Student: The target is a GUN4-like domain-containing protein from Cyanobacteriota, and the binder is a 64-residue minibinder. These are the sequences.
Target: MSNDNYYPRHSVDYSKLQQLLSEGKWREADYETYLVMLEVVGRKEGDWIRPEEIKNFPTTDLLAIDKLWIKYSSDKFGFSIQKKIYIDNKQSVEKLSIQDSGIISNESVEFVKRVGWQMDSYKDLIFDITQAPKGHLPGCWAFRFFGFGWYLMSHKGI
Starting binder: MTLIELQIMIYEVSKIVDIEEIRKKLMKIKKENGESPDEAPTSPKVIKEMAKVLRELRKEALAQ

The predicted pose of the binder on its target:
Amino acid sequence: MSNDNYYPRHSVDYSKLQQLLSEGKWREADYETYLVMLEVVGRKEGDWIRPEEIKNFPTTDLLAIDKLWIKYSSDKFGFSIQKKIYIDNKQSVEKLSIQDSGIISNESVEFVKRVGWQMDSYKDLIFDITQAPKGHLPGCWAFRFFGFGWYLMSHKGI
Amino acid sequence: MTLIELQIMIYEVSKIVDIEEIRKKLMKIKKENGESPDEAPTSPKVIKEMAKVLRELRKEALAQ
Repeated sequence: MSNDNYYPRHSVDYSKLQQLLSEGKWREADYETYLVMLEVVGRKEGDWIRPEEIKNFPTTDLLAIDKLWIKYSSDKFGFSIQKKIYIDNKQSVEKLSIQDSGIISNESVEFVKRVGWQMDSYKDLIFDITQAPKGHLPGCWAFRFFGFGWYLMSHKGI
Repeated sequence: MTLIELQIMIYEVSKIVDIEEIRKKLMKIKKENGESPDEAPTSPKVIKEMAKVLRELRKEALAQ
């Protein structure tokens, strides 16, 4: 049973996201993912998600978004694909020379490297499925929520 | 430092520093540098300044 203390709004419609993914419009699908995540927690475009809203993000909505990404990317993209890469990196920890190593974990650095996120800007994401590494998308949760989207990697439902 | 590394730093610092204080200080840096509050920082200078503030906030929180 998913977390039922947070009532999902059945008004959140995933048909636009599904259409974009089915057409291979990866950039537009990533932006739509950002918008539907905001809508699920009652926020509007341009707003930010608070840590509690990510931690308590309804599991049913997370899985719905994830399943669409997995289906239309042939298992290349999706939250659960990214989560597995993140967990696997914790088991094969590598010592890396990074600035701020007292703050940023080696596991996070390795995850970023594996999913191909060593870039200066959101605009530098690779929205070409033939070029992007496994787990590259959706990127919106990692880049658009002012750091607080990173609580997603510890979410219990994925 | 990259944008994504800054995002991870914000995440880690938010575990021990009040999120409204983090947001307030980072938005001030964006405003002072002419960046929209609605967009992620794109300037290496802004990213570096934000990282400095995050290190200071963390240091203060650890020291109480």
Where do they meet?

Tutor: The site is a largely aromatic surface on the target, with W48, F143, F146, F148, W150 and Y151 prominent and charged residues such as R50, D120 and R144 among them. The binder's helix 1 covers most of it: I4 reaches W117, F143 and W150, I10 lies along F146 to F148, and S14 hydrogen-bonds Y151. Helix 2 adds I19 and R23 near W48. All of this, the effects of substitutions included, comes from predicted structures scored at the interface, not from measurements.

Student: The first variant carries R23->Y in helix 2 and P37->S in a loop. What do they do?

Tutor: Predicted affinity is essentially unchanged, so the starting sequence remains the working design. R23 rests on the target's W48; Y23 keeps that and adds F146, an aromatic residue meeting aromatic neighbors. But the binder's I19 loses W48, which may offset the gain. Residue 37 has no steady target contact either way.

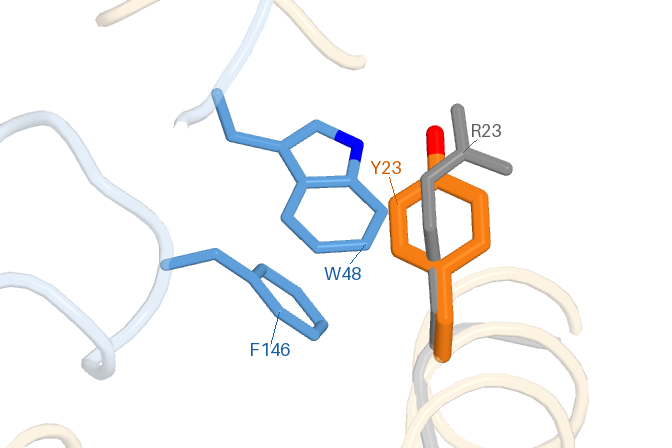
R23->Y in close-up, with the old side chain gray, the new one orange, and the target's W48 and F146 blue. Here and below, any dashes link polar atoms that lie close in one sampled model; the text goes by what most predictions agree on, which may be fewer bonds.

Student: Next, from the same start, I4->S in helix 1, R23->H in helix 2 and P44->K in helix 3.

Tutor: This variant is superior by the score and becomes the working design. I4 packs on V112, W117, A142, F143 and W150. S4 keeps only V112 and F143, but its side chain hydrogen-bonds the backbone of W117. H23 hydrogen-bonds W48 and also touches F146, while K44 forms a salt bridge with D120, where P44 made no steady contact. These polar pairings probably outweigh the lost greasy contact, though the three substitutions can't be ranked separately.

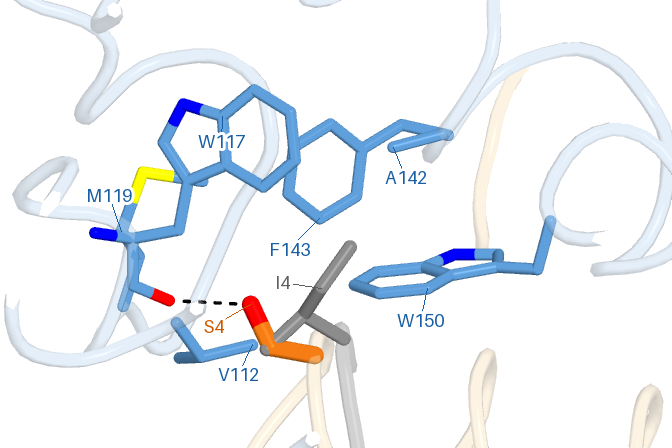
I4->S in close-up, with the target's V112, W117, M119, A142, F143 and W150.

Student: Now E12->Q in helix 1, H23->Y and K44->P. How does that compare?

Tutor: It is expected to be a weaker binder, and the working design stays. Q12 still packs on I103, as E12 does. Y23 holds W48 and F146 without the hydrogen bond to W48, and P44 has no charge to offer D120. Losing those polar links is a likely reason, but the set doesn't say which loss matters most.

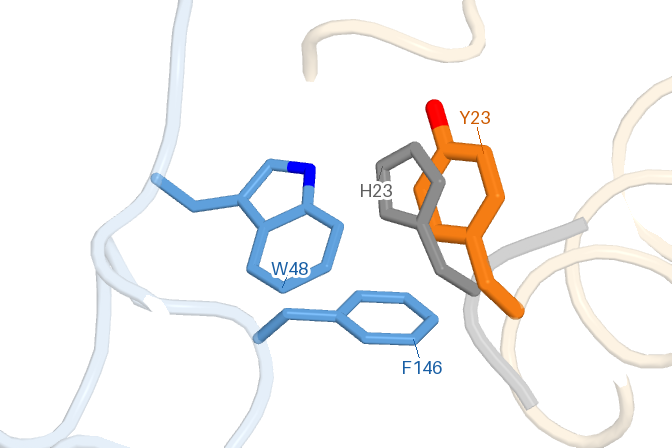
H23->Y in close-up, beside the target's W48 and F146.

Student: What about I10->T in helix 1 with I22->W in helix 2?

Tutor: Predicted affinity falls, so neither is carried forward. I10 packs on F146, G147 and F148; T10 keeps the two phenylalanines but loses G147. W22 gains packing on F146 and F148, where I22 has only a slight touch on F148. Even so, I19 loses R50 and E20 loses W48. Threonine is more polar than isoleucine, which may suit this greasy patch less well.

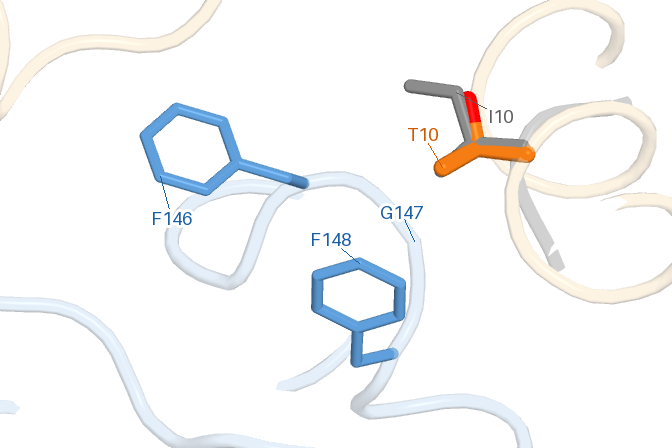
I10->T in close-up, with the target's F146, G147 and F148.

Student: The next variant has T2->I in the leading loop, L26->H in helix 2 and K44->F.

Tutor: These are computed to be strongly unfavorable together, and the working design is kept. I2 grazes M119 and D120 just as T2 does. L26 packs on F146, but H26 makes no steady contact, and F44 gives up the salt bridge with D120. The loss of a nonpolar contact and a charge pair plausibly explains much of the drop, without dividing the blame.

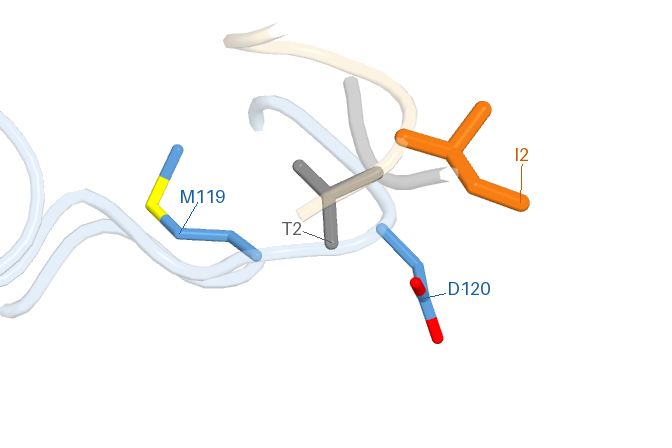
T2->I in close-up, near the target's M119 and D120.

Student: Then Y11->W and E12->K in helix 1, along with L26->R.

Tutor: This variant is far inferior by the score, and the working design stands. In the working design, Y11 packs on W150 and Y151, E12 on I103 and L26 on F146. With the changes, the prediction doesn't settle on a reliable placement for the binder, so there are no new contacts to interpret. Putting a charged arginine where leucine meets F146 may contribute, but that is only a guess.

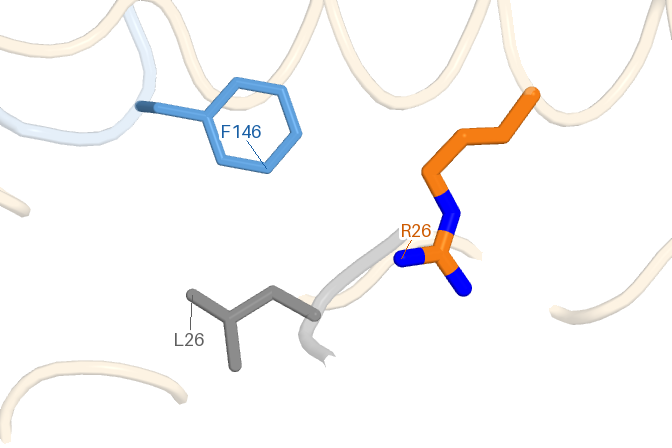
L26->R in close-up, with the variant laid onto the earlier design's pose beside the target's F146.

Student: And T2->S with H23->I?

Tutor: The score barely moves, and the working design is unchanged. S2 makes the same faint contacts with M119 and D120. I23 loses the hydrogen bond to W48 but keeps packing there and on F146, and adds F148. I19 and E20 both come off W48. Extra nonpolar contact may roughly balance what is lost.

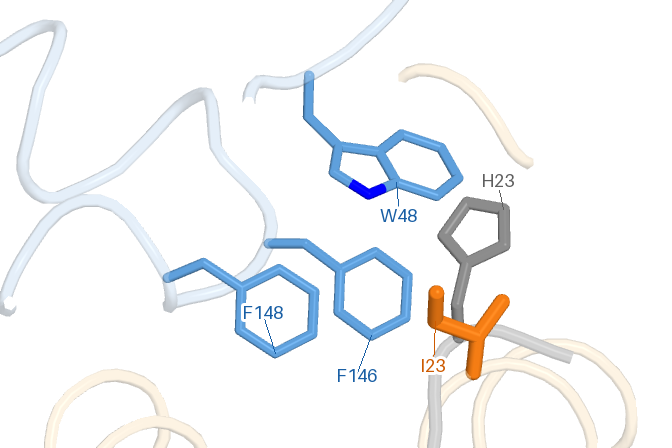
H23->I in close-up, with the target's W48, F146 and F148.

Student: Next come Q7->A in helix 1 and I19->P in helix 2.

Tutor: Predicted affinity rises, and both substitutions enter the working design. Q7 packs on F143 and G147, and its side chain hydrogen-bonds the backbone of G147; A7 only skims that surface. P19 keeps W48, P51 and F148 but drops R50. Elsewhere, E20 forms a salt bridge with R50, I22 packs on F148 and K30 on F146. The contacts don't show which substitution is responsible.

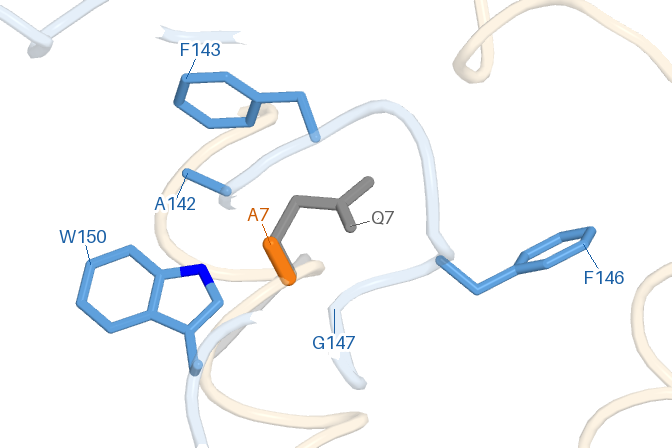
Q7->A in close-up, with the target's A142, F143, F146, G147 and W150.

Student: On that background, E5->I in helix 1 and P19->M?

Tutor: The pair is expected to reduce affinity, so P19 and E5 stay. I5 packs on I104 much as E5 does, and M19 even regains R50 while holding W48, P51 and F148. However, L26 and K30 both lose F146. That lost contact may be the cost, since the substituted positions themselves show no loss.

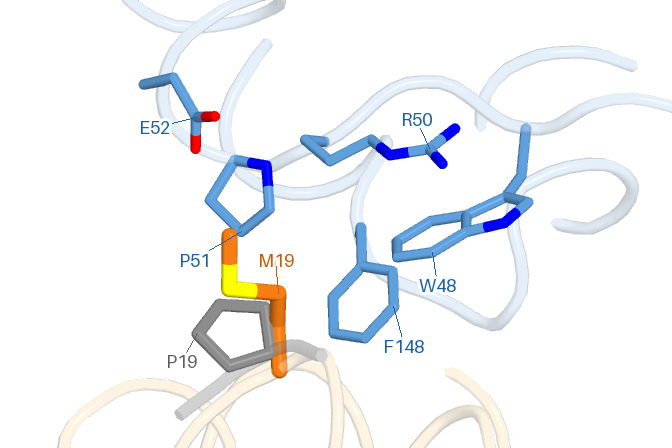
P19->M in close-up, with the target's W48, R50, P51, E52 and F148.

Student: How about A7->M together with L26->M?

Tutor: There is no real change by the score, and the working design remains. M7 packs properly on F143, F146 and G147, which A7 only brushes. M26, though, has no steady contact, while L26 packs on F146. The larger side chain at 7 and the lost contact at 26 may cancel out.

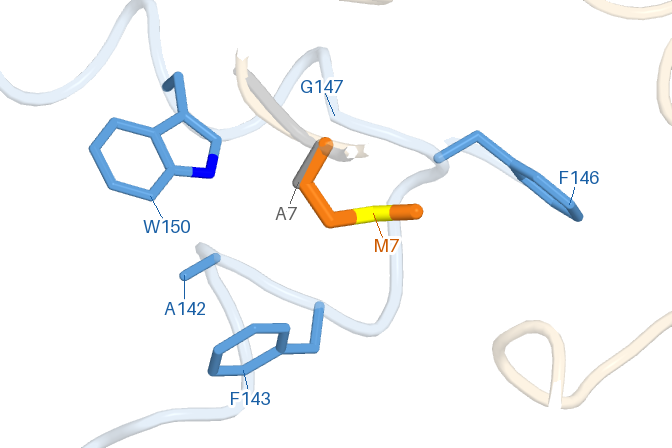
A7->M in close-up, with the target's A142, F143, F146, G147 and W150.

Student: Two helix 1 positions now, I10->M and S14->E.

Tutor: Predicted affinity falls sharply, and neither is kept. M10 holds F146 but loses G147 and F148. E14 keeps the hydrogen bond to Y151 and packing on F148, and adds P51 and Y151, so its contacts alone don't explain the drop. Placing a negative charge against such a nonpolar patch may carry a cost.

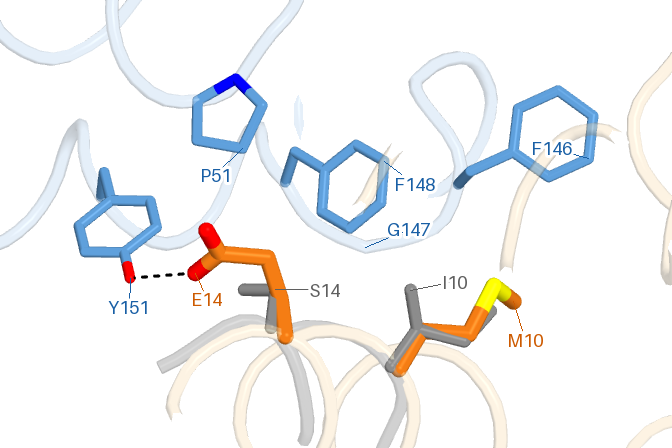
S14->E and I10->M in close-up, with the target's P51, F146, G147, F148 and Y151.

Student: What of I10->V, E20->N and L26->F?

Tutor: The prediction is about level, and the working design is retained. V10 packs on F146, G147 and F148 just as I10 does, and F26 stays on F146. N20 still touches W48 but can't form the salt bridge with R50. Valine and phenylalanine preserve the nonpolar character at their positions, which fits the small effect.

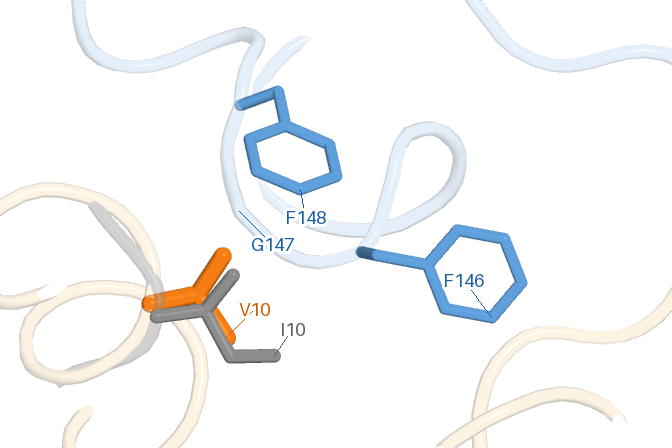
I10->V in close-up, with the target's F146, G147 and F148.

Student: Now S14->I and L26->M.

Tutor: This one is inferior by the score, and the working design holds. I14 packs on P51, F148 and Y151 but cannot hydrogen-bond Y151 as S14 does. M26 keeps F146 here. H23 gains F148, while E20 loses its salt bridge with R50. The missing hydrogen bond at 14 is a reasonable suspect, not a proven one.

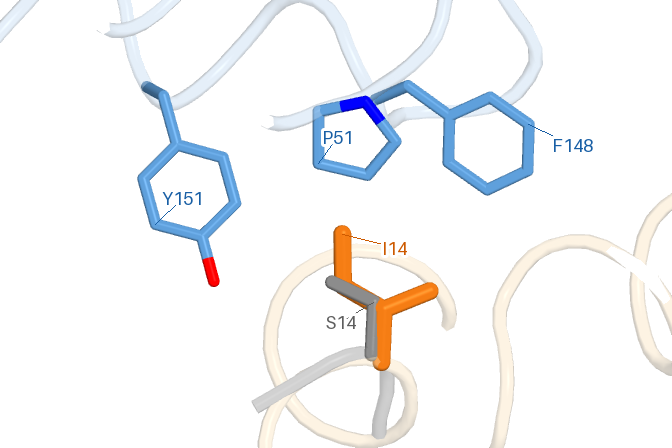
S14->I in close-up, with the target's P51, F148 and Y151.

Student: And S4->T with S14->E?

Tutor: It is expected to be a much weaker binder, so both serines stay. T4 keeps the hydrogen bond to the backbone of W117 and adds packing on W117 and W150. E14 again holds Y151 and P51. The contacts look fuller, not poorer, so they don't explain the result; the charge at 14 is again a possible cost.

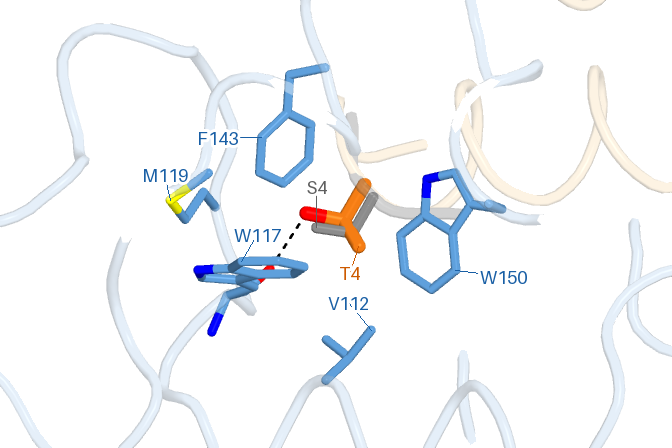
S4->T in close-up, with the target's V112, W117, M119, F143 and W150.

Student: The next set is L3->F at the start of helix 1, I22->V, and R55->N in helix 3.

Tutor: Together they are computed to be unfavorable, and the working design is unchanged. L3 packs on S121, Y122 and F143 and shares a backbone-to-backbone hydrogen bond with M119. F3 packs more widely, adding M119 and D120, but that hydrogen bond disappears. V22 keeps F148, N55 loses a faint touch on I103, and P19 comes off W48. The lost hydrogen bond may matter.

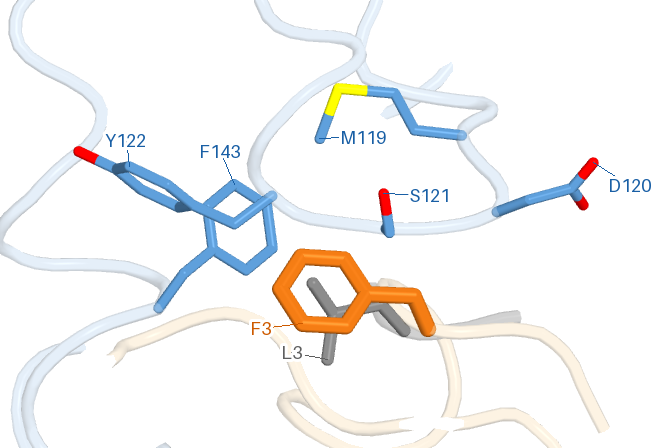
L3->F in close-up, with the target's M119, D120, S121, Y122 and F143.

Student: What happens with K24->E in helix 2 and A40->P in the loop before helix 3?

Tutor: The pair is expected to enhance affinity, and it joins the working design. Residue 24 has no steady target contact before or after. A40 only grazes Y122 and F143, whereas P40 packs on both and on R144. Neighboring E39 also gains a salt bridge with R144. More nonpolar contact and an added charge pair are the likely reasons, though K24->E was not tested apart.

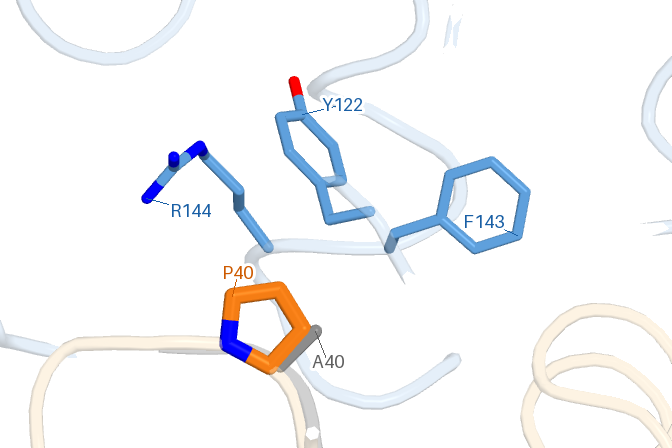
A40->P in close-up, with the target's Y122, F143 and R144.

Student: And L3->A, A7->L and R55->Y on top of that?

Tutor: Predicted affinity drops, and the working design is kept. A3 retains the backbone hydrogen bond with M119 but loses packing on S121, Y122 and F143. L7 gains F146 and G147, and E39 hydrogen-bonds Y122. Y55 makes no steady contact, and P19 loses W48. Alanine's small side chain at 3 is a plausible weakness.

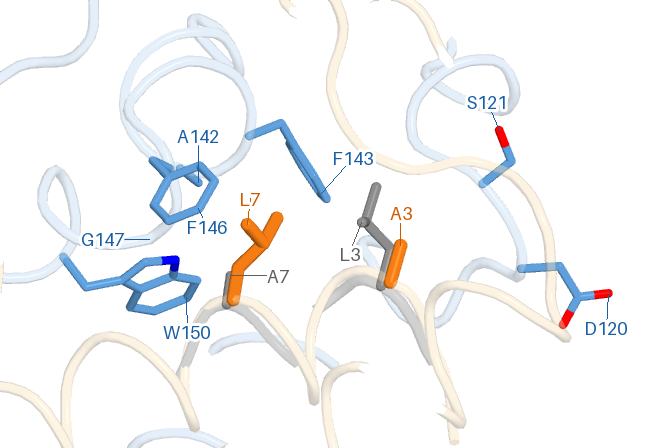
A7->L and L3->A in close-up, with the target's D120, S121, A142, F143, F146, G147 and W150.

Student: Which design is best overall, then?

Tutor: It is the working design that includes K24->E and A40->P, along with I4->S, Q7->A, I19->P, R23->H and P44->K. It is far superior to the start by the score, though whether it really binds is unknown.
Best binder: MTLSELAIMIYEVSKIVDPEEIHEKLMKIKKENGESPDEPPTSKKVIKEMAKVLRELRKEALAQ

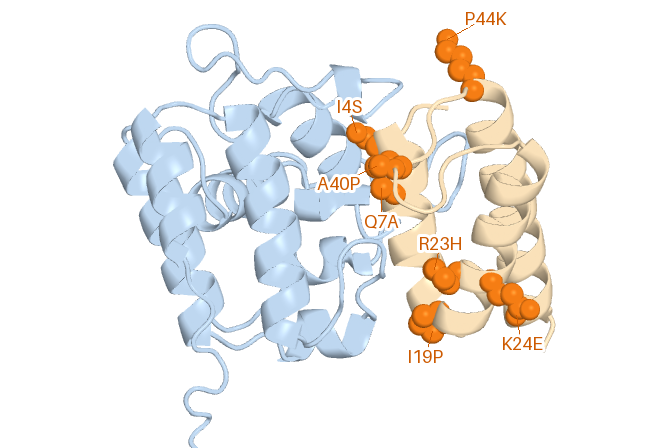
The whole complex, with the target pale blue, the binder pale orange, and side chains that differ from the start shown as orange spheres.

Student: So what does this target want from a binder?

Tutor: The predictions favor a nonpolar helix 1 face with a few well-placed polar groups. Position 10 wants isoleucine or valine against F146 to F148; the sets with threonine or methionine fare worse. Leucine suits position 3, where it combines packing with a backbone hydrogen bond to M119. Serine at 4 and 14 can hydrogen-bond W117's backbone and Y151. Glutamate at 14 is best avoided, since both sets containing it fall sharply.

On helix 2, position 26 should stay nonpolar to meet F146, as the sets with histidine or arginine there do very badly. Position 23 is more forgiving, with histidine and isoleucine scoring about alike. Proline at 19 and alanine at 7 arrive together in a better design, so their separate value is uncertain, and larger side chains at 7 bring no clear gain.

Near the edge, lysine at 44 suits D120, and both sets that remove it do worse, though other changes come with them. Proline at 40 offers packing on Y122 and F143, with E39 close enough to pair with R144. Overall, the predictions favor matching grease to the aromatic patch and charge to its opposite, and they warn that added contacts alone don't guarantee a better score.